# Refining a nanobody against a Kocuria alkyl sulfatase domain protein

The surface covered by this nanobody is a largely nonpolar patch of helix, loop and short strand, edged with acidic residues. It belongs to an alkyl sulfatase C-terminal domain-containing protein from Kocuria turfanensis. All structures and binding changes described here were computed, and none was measured in the lab.

Target sequence: MLAQLTPDQLFDALAVRVDGPRCWHEHLVLELDLTDTGARYRLELRNGVLTHTVAAPGARADAVLHLPAAALPRIAGTVADPAALTAAGVVVDGDVGAVGRLLAALEAPDPGFAIVTP

Starting nanobody: QVQLVESGGGLVQAGGSLRLSCAASGSNFRINAMGWYRQAPGKQRELVAVIYFGVYPKYADSVEGRSTISSDNAKNTVYLQLSSLKPEDTAVYYCNAVAQSLRTRSGPYEYWGQGTQVTVSS

The predicted pose of the binder on its target:
């Protein structure tokens, strides 16, 4: 289903999924470089709202994701399978944690009992 | 190259708990995902839990509610806490990582540990 959407339609669908109250304080900018088409998009999460535009030359981003256009539906739909990340060829430059925080804003994260013991 | 070393496996009574650790070592790499798969005798390897980009966890239905994956990103180490263990959890548990090379600017590549045996007795 998601594989039939254009990038703009996928980003609009993602925007609907944002849980504004959970991420109201987040300000994240991701740039997506579609390596097979040459298109570049800027995704900004701010004030609980996700927006997108064509990326401006030289604009700042917290992270840049390099991926083929075909990989967008896998990332937009579900990030459940590490093999899908490998197959998609997604390369991340910059703050990888920003990518994780955007994903968390789209879906509730599991409760954090992250007890780190040596 | 990235090397993955698992620890924490062993024999445990049903209803018990176990904590698995996996440390990734190497130079000039960035981890996009780390997690755990398991393979019981005669079965296909299946996802148990993964943490994406050091922040976003995901769990298989079979361990949802009884497991917690966490990371120490400074040490490139992930931990899987399993509780309420059942005989069905008996398997070899493999650490998995998807990482990209910063030196050659290539990848991402998938890496596997050697596995650690978890045996749950009834």
């Amino acid at each position: 289903m998601l594989a039939q959407l254009t990038p703009d339609q996928l980003f609009d669908a993602l925007a609907v999924r944002v849980d504004g109250p959970r991420c109201w304080h987040e300000h994240l900018v991701l740039e997506l470089d579609l390596t097979d088409t040459g298109a570049r998009y800027r995704l900004e999460l701010r004030n609980g709202v996700l927006t997108h535009t064509v990326a401006a030359p030289g604009a700042r981003a917290d992270a840049v994701l390099h991926l083929p256009a075909a990989a967008l539906p896998r990332i937009a739909g579900t990030v459940a399978d590490p093999a899908a990340l490998t197959a998609a060829g997604v390369v991340v430059d910059g703050d990888v944690g920003a990518v994780g925080r955007l994903l968390a804003a789209l879906e509730a994260p599991d409760p954090g009992f992250a007890i780190v013991t040596p | 190259q990235v090397q993955l070393v698992e620890s924490g496996g062993g024999l445990v009574q049903a209803g018990g708990s176990l904590r698995l650790s996996c440390a990734a070592s190497g130079s000039n790499f960035r981890i996009n995902a780390m997690g755990w798969y398991r393979q019981a005798p005669g079965k296909q390897r299946e996802l148990v839990a993964v943490i994406y980009f050091g922040v976003y966890p995901k769990y298989a239905d079979s361990v949802e509610g009884r497991s917690t994956i966490s990371s120490d990103n400074a040490k490139n180490t992930v931990y899987l806490q399993l509780s309420s263990l059942k005989p069905e959890d008996t398997a070899v548990y493999y650490c998995n990582a998807v990482a990209q090379s910063l030196r050659t600017r290539s990848g991402p590549y998938e890496y596997w540990g050697q596995g650690t045996q978890v045996t749950v007795s009834s």

Residues are numbered sequentially along each chain, with no antibody numbering scheme. At the start, the nanobody's CDR2 lay across target A80 to L85 and V96 to E107, while CDR1 and CDR3 met the strand around target V92. Each design was built from the running best and compared with it.

## 1. E110->S

E110->S in CDR3 was predicted to impair binding. The glutamate had only grazed target A83 and T86, and the serine design could not be placed reliably on the target. So faint a contact does not explain the loss.

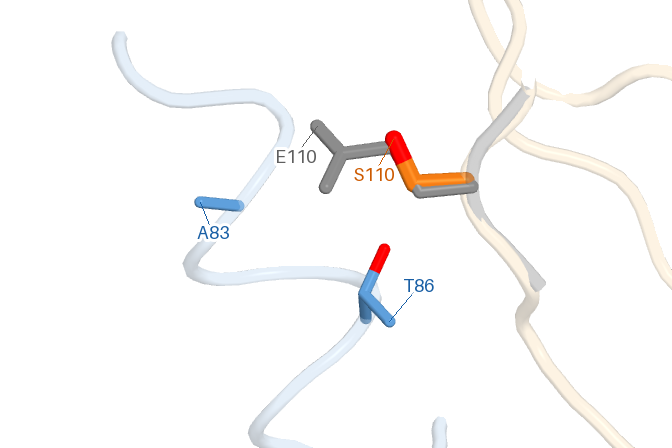
E110->S overlaid on the earlier pose near target A83 and T86, with the old side chain gray, the new one orange and target residues blue. Each close-up shows one of several predicted models, with close polar atoms joined by dashes; the discussion ignores those that don't recur across predictions.

## 2. Y56->K and K58->F

With Y56->K and K58->F in CDR2, predicted affinity decreased. Y56 had rested against target L103 and E107 and hydrogen-bonded to the latter, while K58 had touched target A80. The new binding mode was uncertain. Losing the tyrosine ring may have outweighed any attraction between the new lysine and E107, but the changes were not separated.

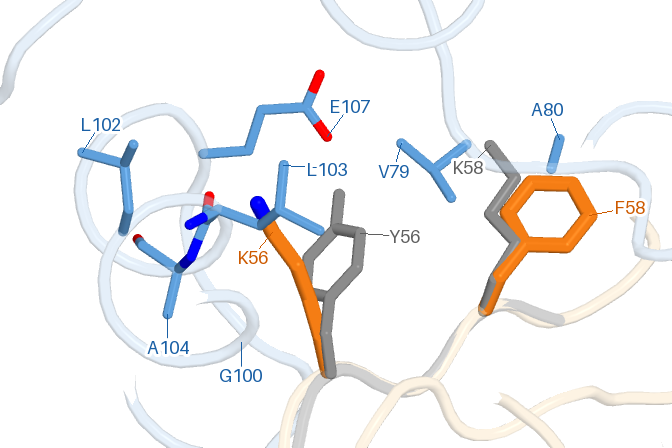
Y56->K and K58->F overlaid on the earlier pose, near target A80, L103 and E107.

## 3. Y59->M

The modelled interface deteriorated with Y59->M in CDR2. Y59 had no consistent contact with the target, and the methionine design gave no trustworthy pose. The tyrosine may support the nanobody's own structure, though the contacts offer no explanation.

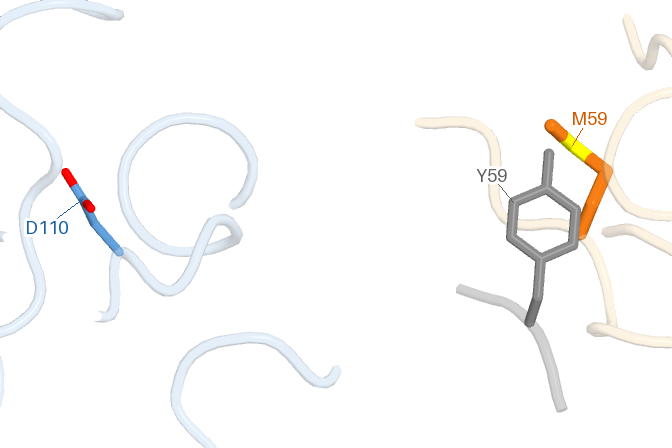
Y59->M, shown with target D110.

## 4. Y59->K and Q100->E

Y59->K in CDR2 and Q100->E in CDR3 were together predicted to destabilize the complex. Q100 had lain along target V91 and V92, hydrogen-bonding to the V92 backbone, and the variant's placement was unreliable. Glutamate lacks glutamine's side-chain hydrogen-bond donor and would bring negative charge near target D93. Replacing Y59 had already been unfavorable, however, so either change could be responsible.

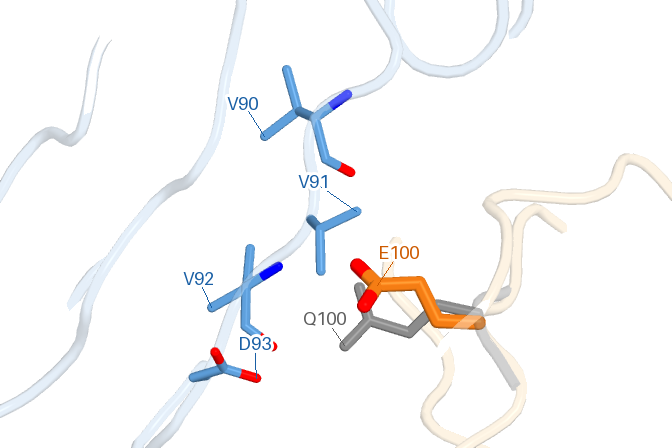
Q100->E overlaid on the earlier pose, beside target V90 to D93.

## 5. G54->E

G54->E in CDR2 increased predicted affinity greatly. The glycine had made no lasting contact. The glutamate settled against target V96 and G97 and hydrogen-bonded to the G97 backbone. Nearby, the nanobody's F53 gained target L85, while Y52 lost its packing against target A80.

V96 and G97 begin a helix, where exposed backbone NH groups often welcome a carboxylate. That pairing probably outweighed the repulsion from nearby target D95. This design became the running best.

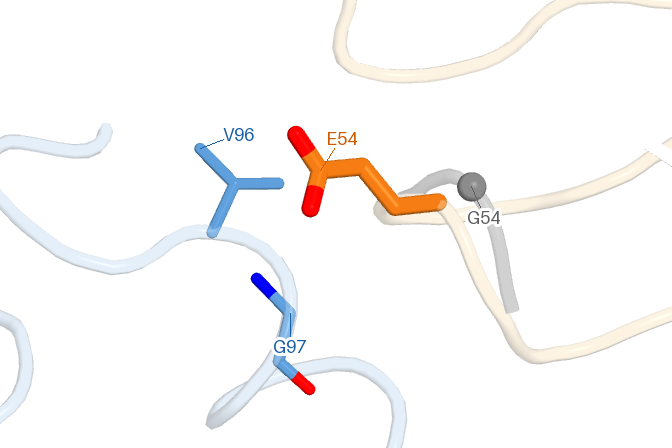
G54->E beside target V96 and G97.

## 6. A99->L and S106->A

Predicted affinity fell with A99->L and S106->A in CDR3. Neither position engaged the target steadily before or after, and the nanobody's P108 even gained contact with target V90. The contacts leave the decline unexplained, and the running best was kept.

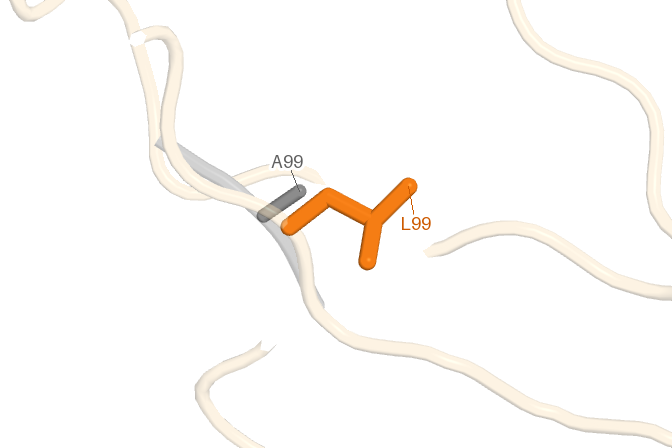
A99->L, with no target residue close enough to be drawn.

## 7. E110->I

E110->I in CDR3 was predicted to impair binding. In the running best, the glutamate leaned on target A83, and isoleucine reached both A83 and T86. Extra contact was therefore not enough. Since serine had also fared worse, the glutamate's charge or its effect on loop shape may matter.

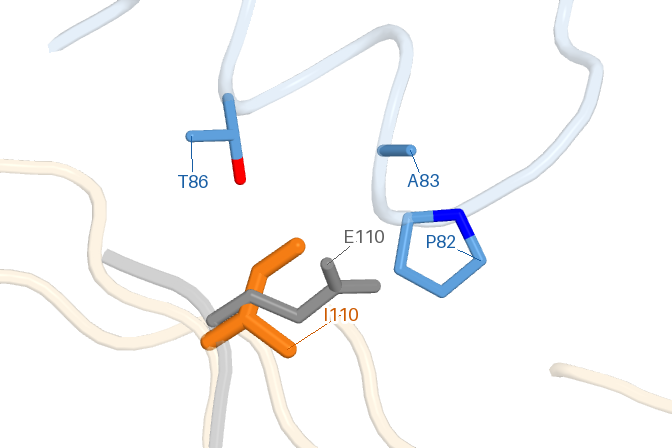
E110->I near target P82, A83 and T86.

## 8. Y56->E and P108->T

The modelled interface deteriorated sharply with Y56->E in CDR2 and P108->T in CDR3. Y56 had spanned target G100, L103, A104 and E107, and P108 had sat against target T86 and G89. No dependable pose emerged. Glutamate would put a like charge near target E107, and threonine would relax a loop held by proline, but their shares of the loss are unknown.

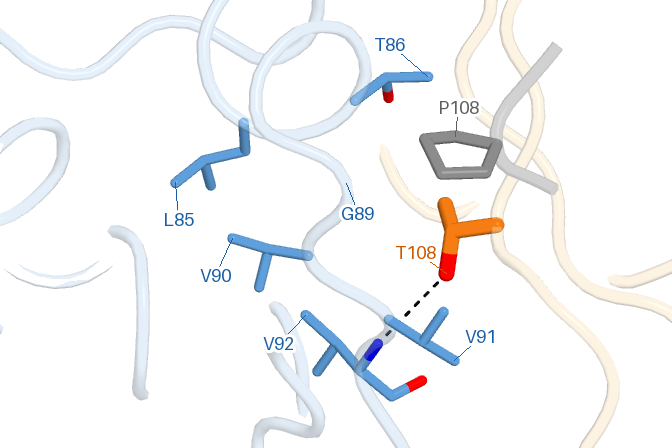
P108->T near target L85, T86 and G89 to V92.

## 9. N32->L

N32->L in CDR1 was predicted to stabilize the complex. The asparagine had only skimmed target L85, V90 and V92, whereas leucine nestled against V92 and V96. Elsewhere on the nanobody, P108 gained target V90 and R30 lost a hydrogen bond to the target G94 backbone.

A polar amide is a poor match for this cluster of aliphatic side chains, and leucine probably buried them more effectively. The change joined G54->E in the running best.

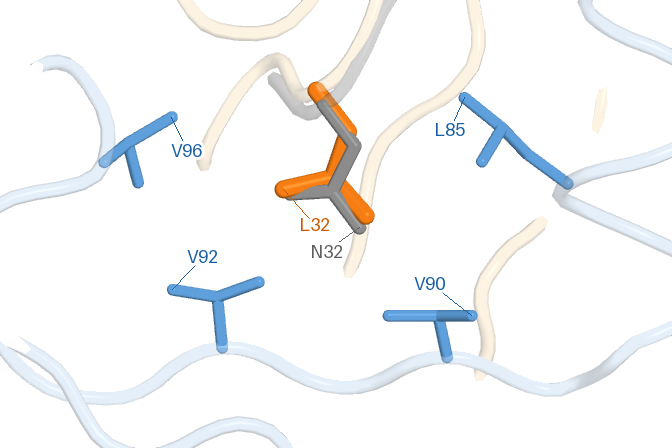
N32->L among target L85, V90, V92 and V96.

## 10. Y52->R and F53->W

Together, Y52->R and F53->W in CDR2 caused a large drop in predicted affinity. Y52 had covered target V79, D81, P82 and L85 and hydrogen-bonded to the D81 backbone. Arginine made only a hydrogen bond to the V79 backbone. Tryptophan kept F53's contacts with target L85, V96, V99, G100 and L103 and added V92.

The pose shifted, and the nanobody's Y56 lost target G100 and A104. Lost nonpolar cover at position 52, crowding at 53, or both could account for this.

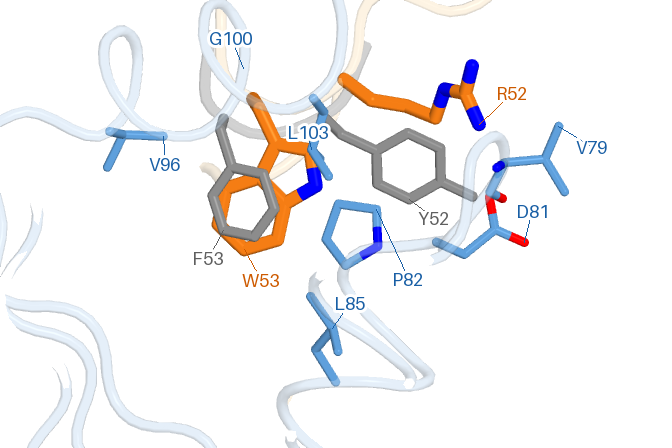
Y52->R and F53->W near target V79, D81, P82, L85, V96 and L103.

## 11. R30->W and Y52->W

R30->W in CDR1 and Y52->W in CDR2 were predicted to destabilize the complex. R30 had touched target V96 and hydrogen-bonded to the V92 backbone, whereas its replacement lay against G94 and V96 without that bond. W52 kept the tyrosine's packing and added target A80, but lost the bond to D81.

The nanobody's R105 and P108 also picked up target D93 and L85, respectively. The added contacts apparently did not make up for what the original pair provided.

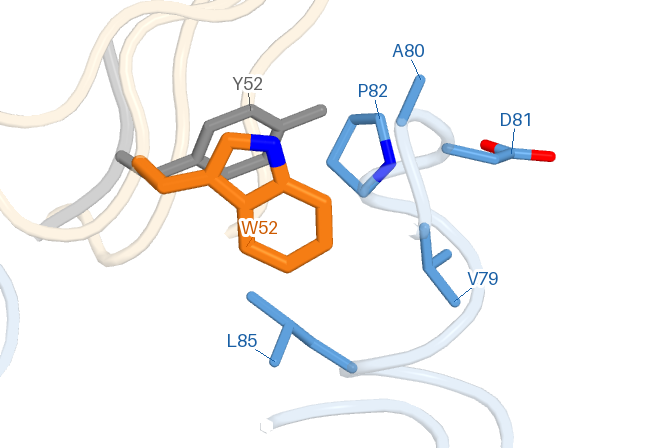
Y52->W beside target V79 to P82 and L85.

## 12. R30->T

On its own, R30->T in CDR1 lowered predicted affinity. Threonine still hydrogen-bonded to the target V92 backbone and rested against that residue, but no longer reached V96. The pose moved: the nanobody's V50 lost target P82, and Y52 lost V79 and its bond to D81, although F53, Y56 and Q100 made new contacts.

With the tryptophan result, this suggests that arginine's combination of reach and polarity suits this edge, which lies next to acidic target D93.

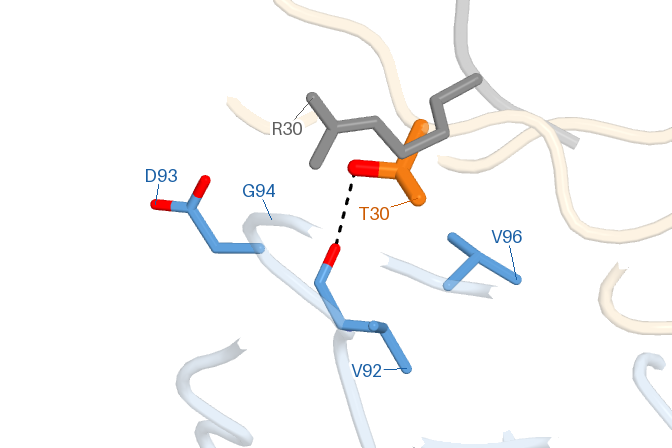
R30->T near target V92, D93, G94 and V96.

## 13. I31->F and Y52->M

The modelled interface improved with I31->F in CDR1 and Y52->M in CDR2. Position 31 only brushed target V96 in either form. Methionine lay across target A80, D81, P82 and L85, giving up the tyrosine's V79 contact and its hydrogen bond to D81. Meanwhile, the nanobody's R30 formed a salt bridge with target D93, and K58 hydrogen-bonded to the target T78 backbone.

A flexible nonpolar chain may have let the loops settle better, but neither change can be credited alone. Both were carried forward in the new running best.

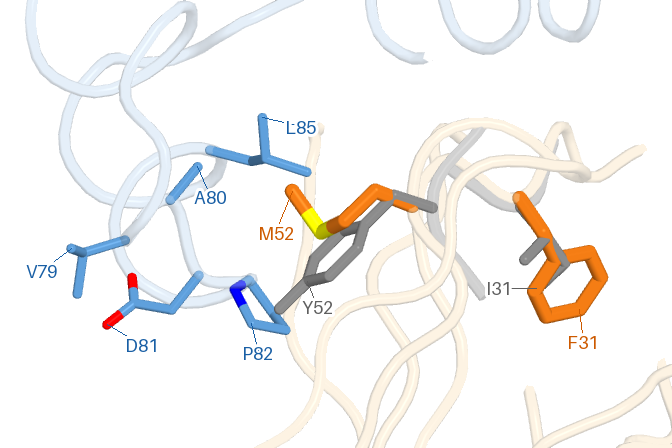
I31->F and Y52->M, shown with target V79 to P82 and L85.

## 14. Y109->F

Y109->F in CDR3 left predicted affinity essentially unchanged. Both rings made only glancing contact with target T86, and the nanobody's K58 gained target A80. The tyrosine hydroxyl seemed to contribute little, and the running best stayed in place.

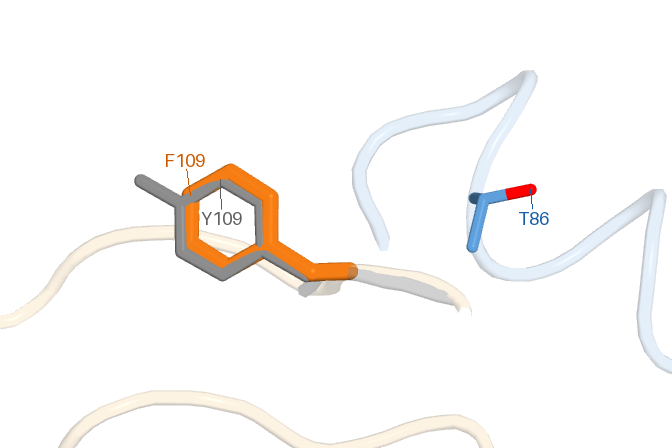
Y109->F near target T86.

## 15. L32->F and K58->V

L32->F in CDR1 and K58->V in CDR2 were predicted to impair binding. Phenylalanine kept leucine's contacts with target V92 and V96 and added L85. Valine touched target A80, but lost lysine's bond to the T78 backbone and its salt bridge with target E107. The nanobody's R30 also lost its salt bridge with D93, and M52 lost D81.

The larger ring may have displaced its neighbors, though this design could not distinguish that from an effect of the valine.

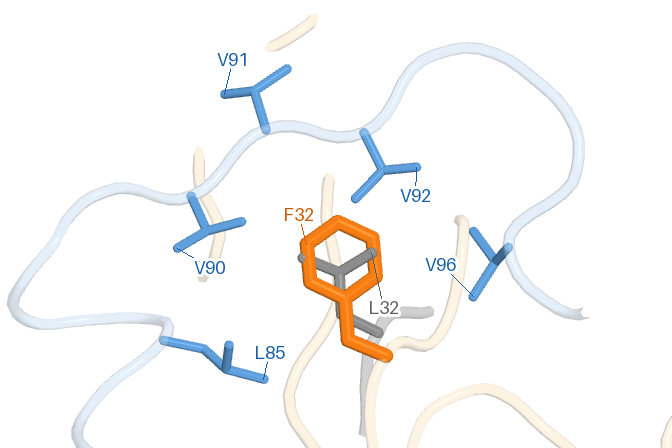
L32->F among target L85, V90, V91, V92 and V96.

## 16. F53->H

Predicted affinity decreased steeply with F53->H in CDR2. Phenylalanine had fitted among target L85, V96, V99 and L103, while histidine touched only V96 and G97. The nanobody's M52 left target D81 and picked up V96, V99 and G100, and E54 lost V96.

The smaller, polar ring was probably unable to fill this hydrophobic hollow, and the neighboring methionine did not compensate.

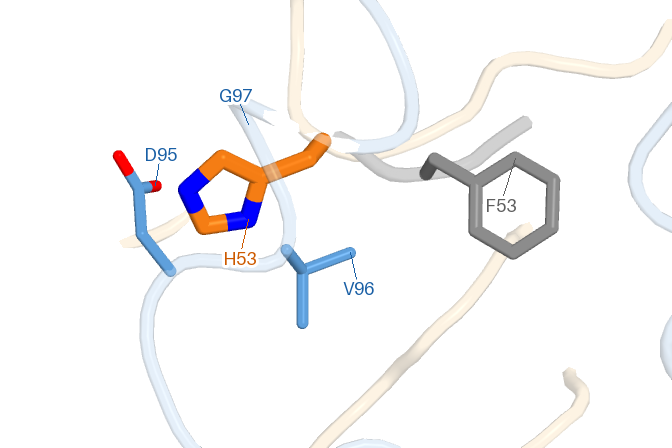
F53->H near target D95, V96 and G97, with the old binder overlaid on the new pose.

## 17. Q100->F

Q100->F in CDR3 was predicted to destabilize the complex. Glutamine had lain against target V91 and hydrogen-bonded to the V92 backbone. Phenylalanine touched both valines but could not supply a side-chain hydrogen bond. The nanobody's V98 also lost target L85 and T86, and P108 lost T86.

The strand's exposed backbone seems to need a polar partner, despite its nonpolar side chains.

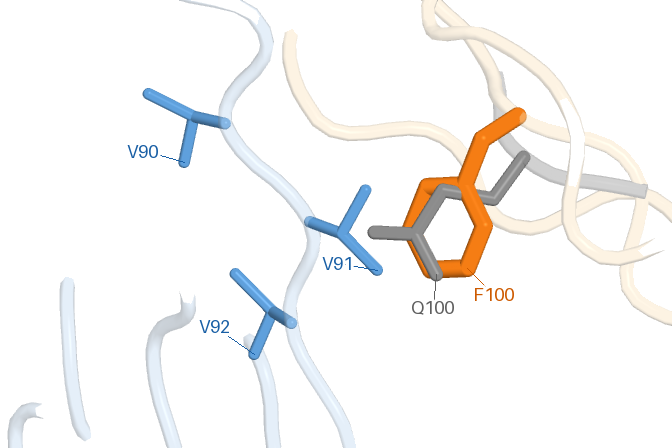
Q100->F beside target V90, V91 and V92.

## 18. Q100->R

With Q100->R in CDR3, the modelled interface deteriorated severely. No reliable pose showed what replaced glutamine's contacts with target V91 and V92. Arginine can donate hydrogen bonds, so polarity alone was apparently insufficient. Taken with glutamate and phenylalanine, the result suggests a preference for a neutral amide of glutamine's length.

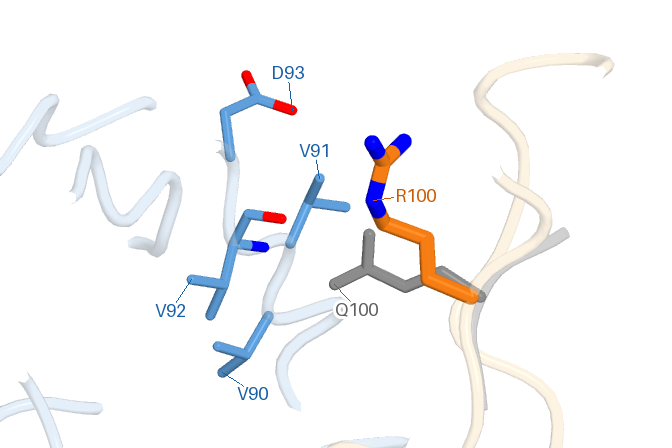
Q100->R overlaid on the earlier pose, beside target V90 to D93.

## 19. K58->H

K58->H in CDR2 made little difference to predicted affinity. Histidine rested on target A80 and gave up lysine's bond to the T78 backbone and its salt bridge with E107, while the nanobody's M52 lost target D81.

Those interactions were therefore probably dispensable or readily offset, which also makes them a weak explanation for the loss in design 15. The running best was retained.

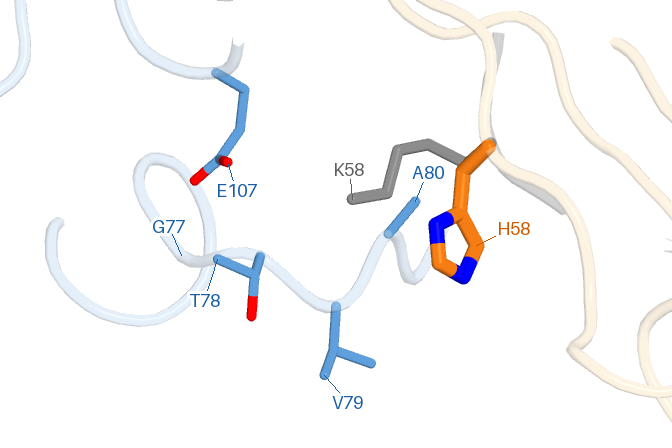
K58->H near target G77 to A80 and E107.

## The best design

Design 13 was the best overall, carrying I31->F, N32->L, Y52->M and G54->E. Its modelled interface was confidently placed, and its predicted affinity was far higher than that of the starting nanobody.

Final sequence: QVQLVESGGGLVQAGGSLRLSCAASGSNFRFLAMGWYRQAPGKQRELVAVIMFEVYPKYADSVEGRSTISSDNAKNTVYLQLSSLKPEDTAVYYCNAVAQSLRTRSGPYEYWGQGTQVTVSS

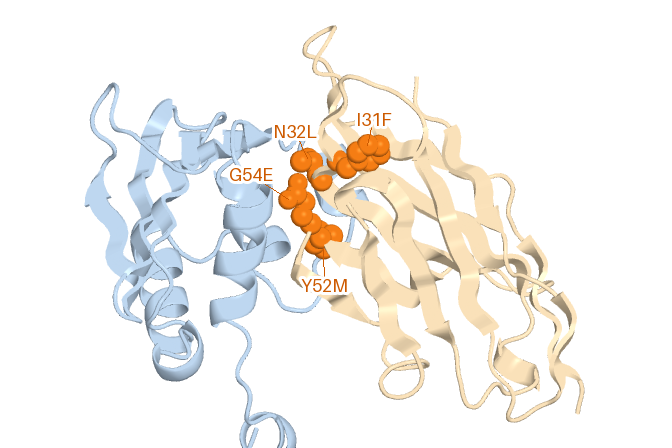
The final complex, with the target pale blue, the nanobody pale orange and the side chains that differ from the start as orange spheres.

## What this target wants from a binder

The predictions favor nonpolar side chains over the center of the patch. On the nanobody, this means phenylalanine at 53 among target L85, V96, V99 and L103, and leucine at 32 against V92 and V96. Methionine at 52, favored in combination with F31, covers target A80 to P82 and L85. Y56 along the helix near target L103 and P108 near T86 also look worth keeping, although both were replaced only in paired changes.

Around that center, the predictions favor well-placed partners for the target's backbone. Glutamate at 54 meets the helix start at G97 and gave the largest modelled gain. Glutamine at 100 and arginine at 30 bond to V92, with the arginine also pairing with D93. Positions 58 and 109 tolerated histidine and phenylalanine, respectively.

The predictions argue against a polar ring at 53, a charged or aromatic residue at 100, and replacing R30, Y59 or E110 with the residues tried. They also discourage adding bulk simply to touch more of the target, since several larger side chains gained contacts in designs whose predicted affinity fell.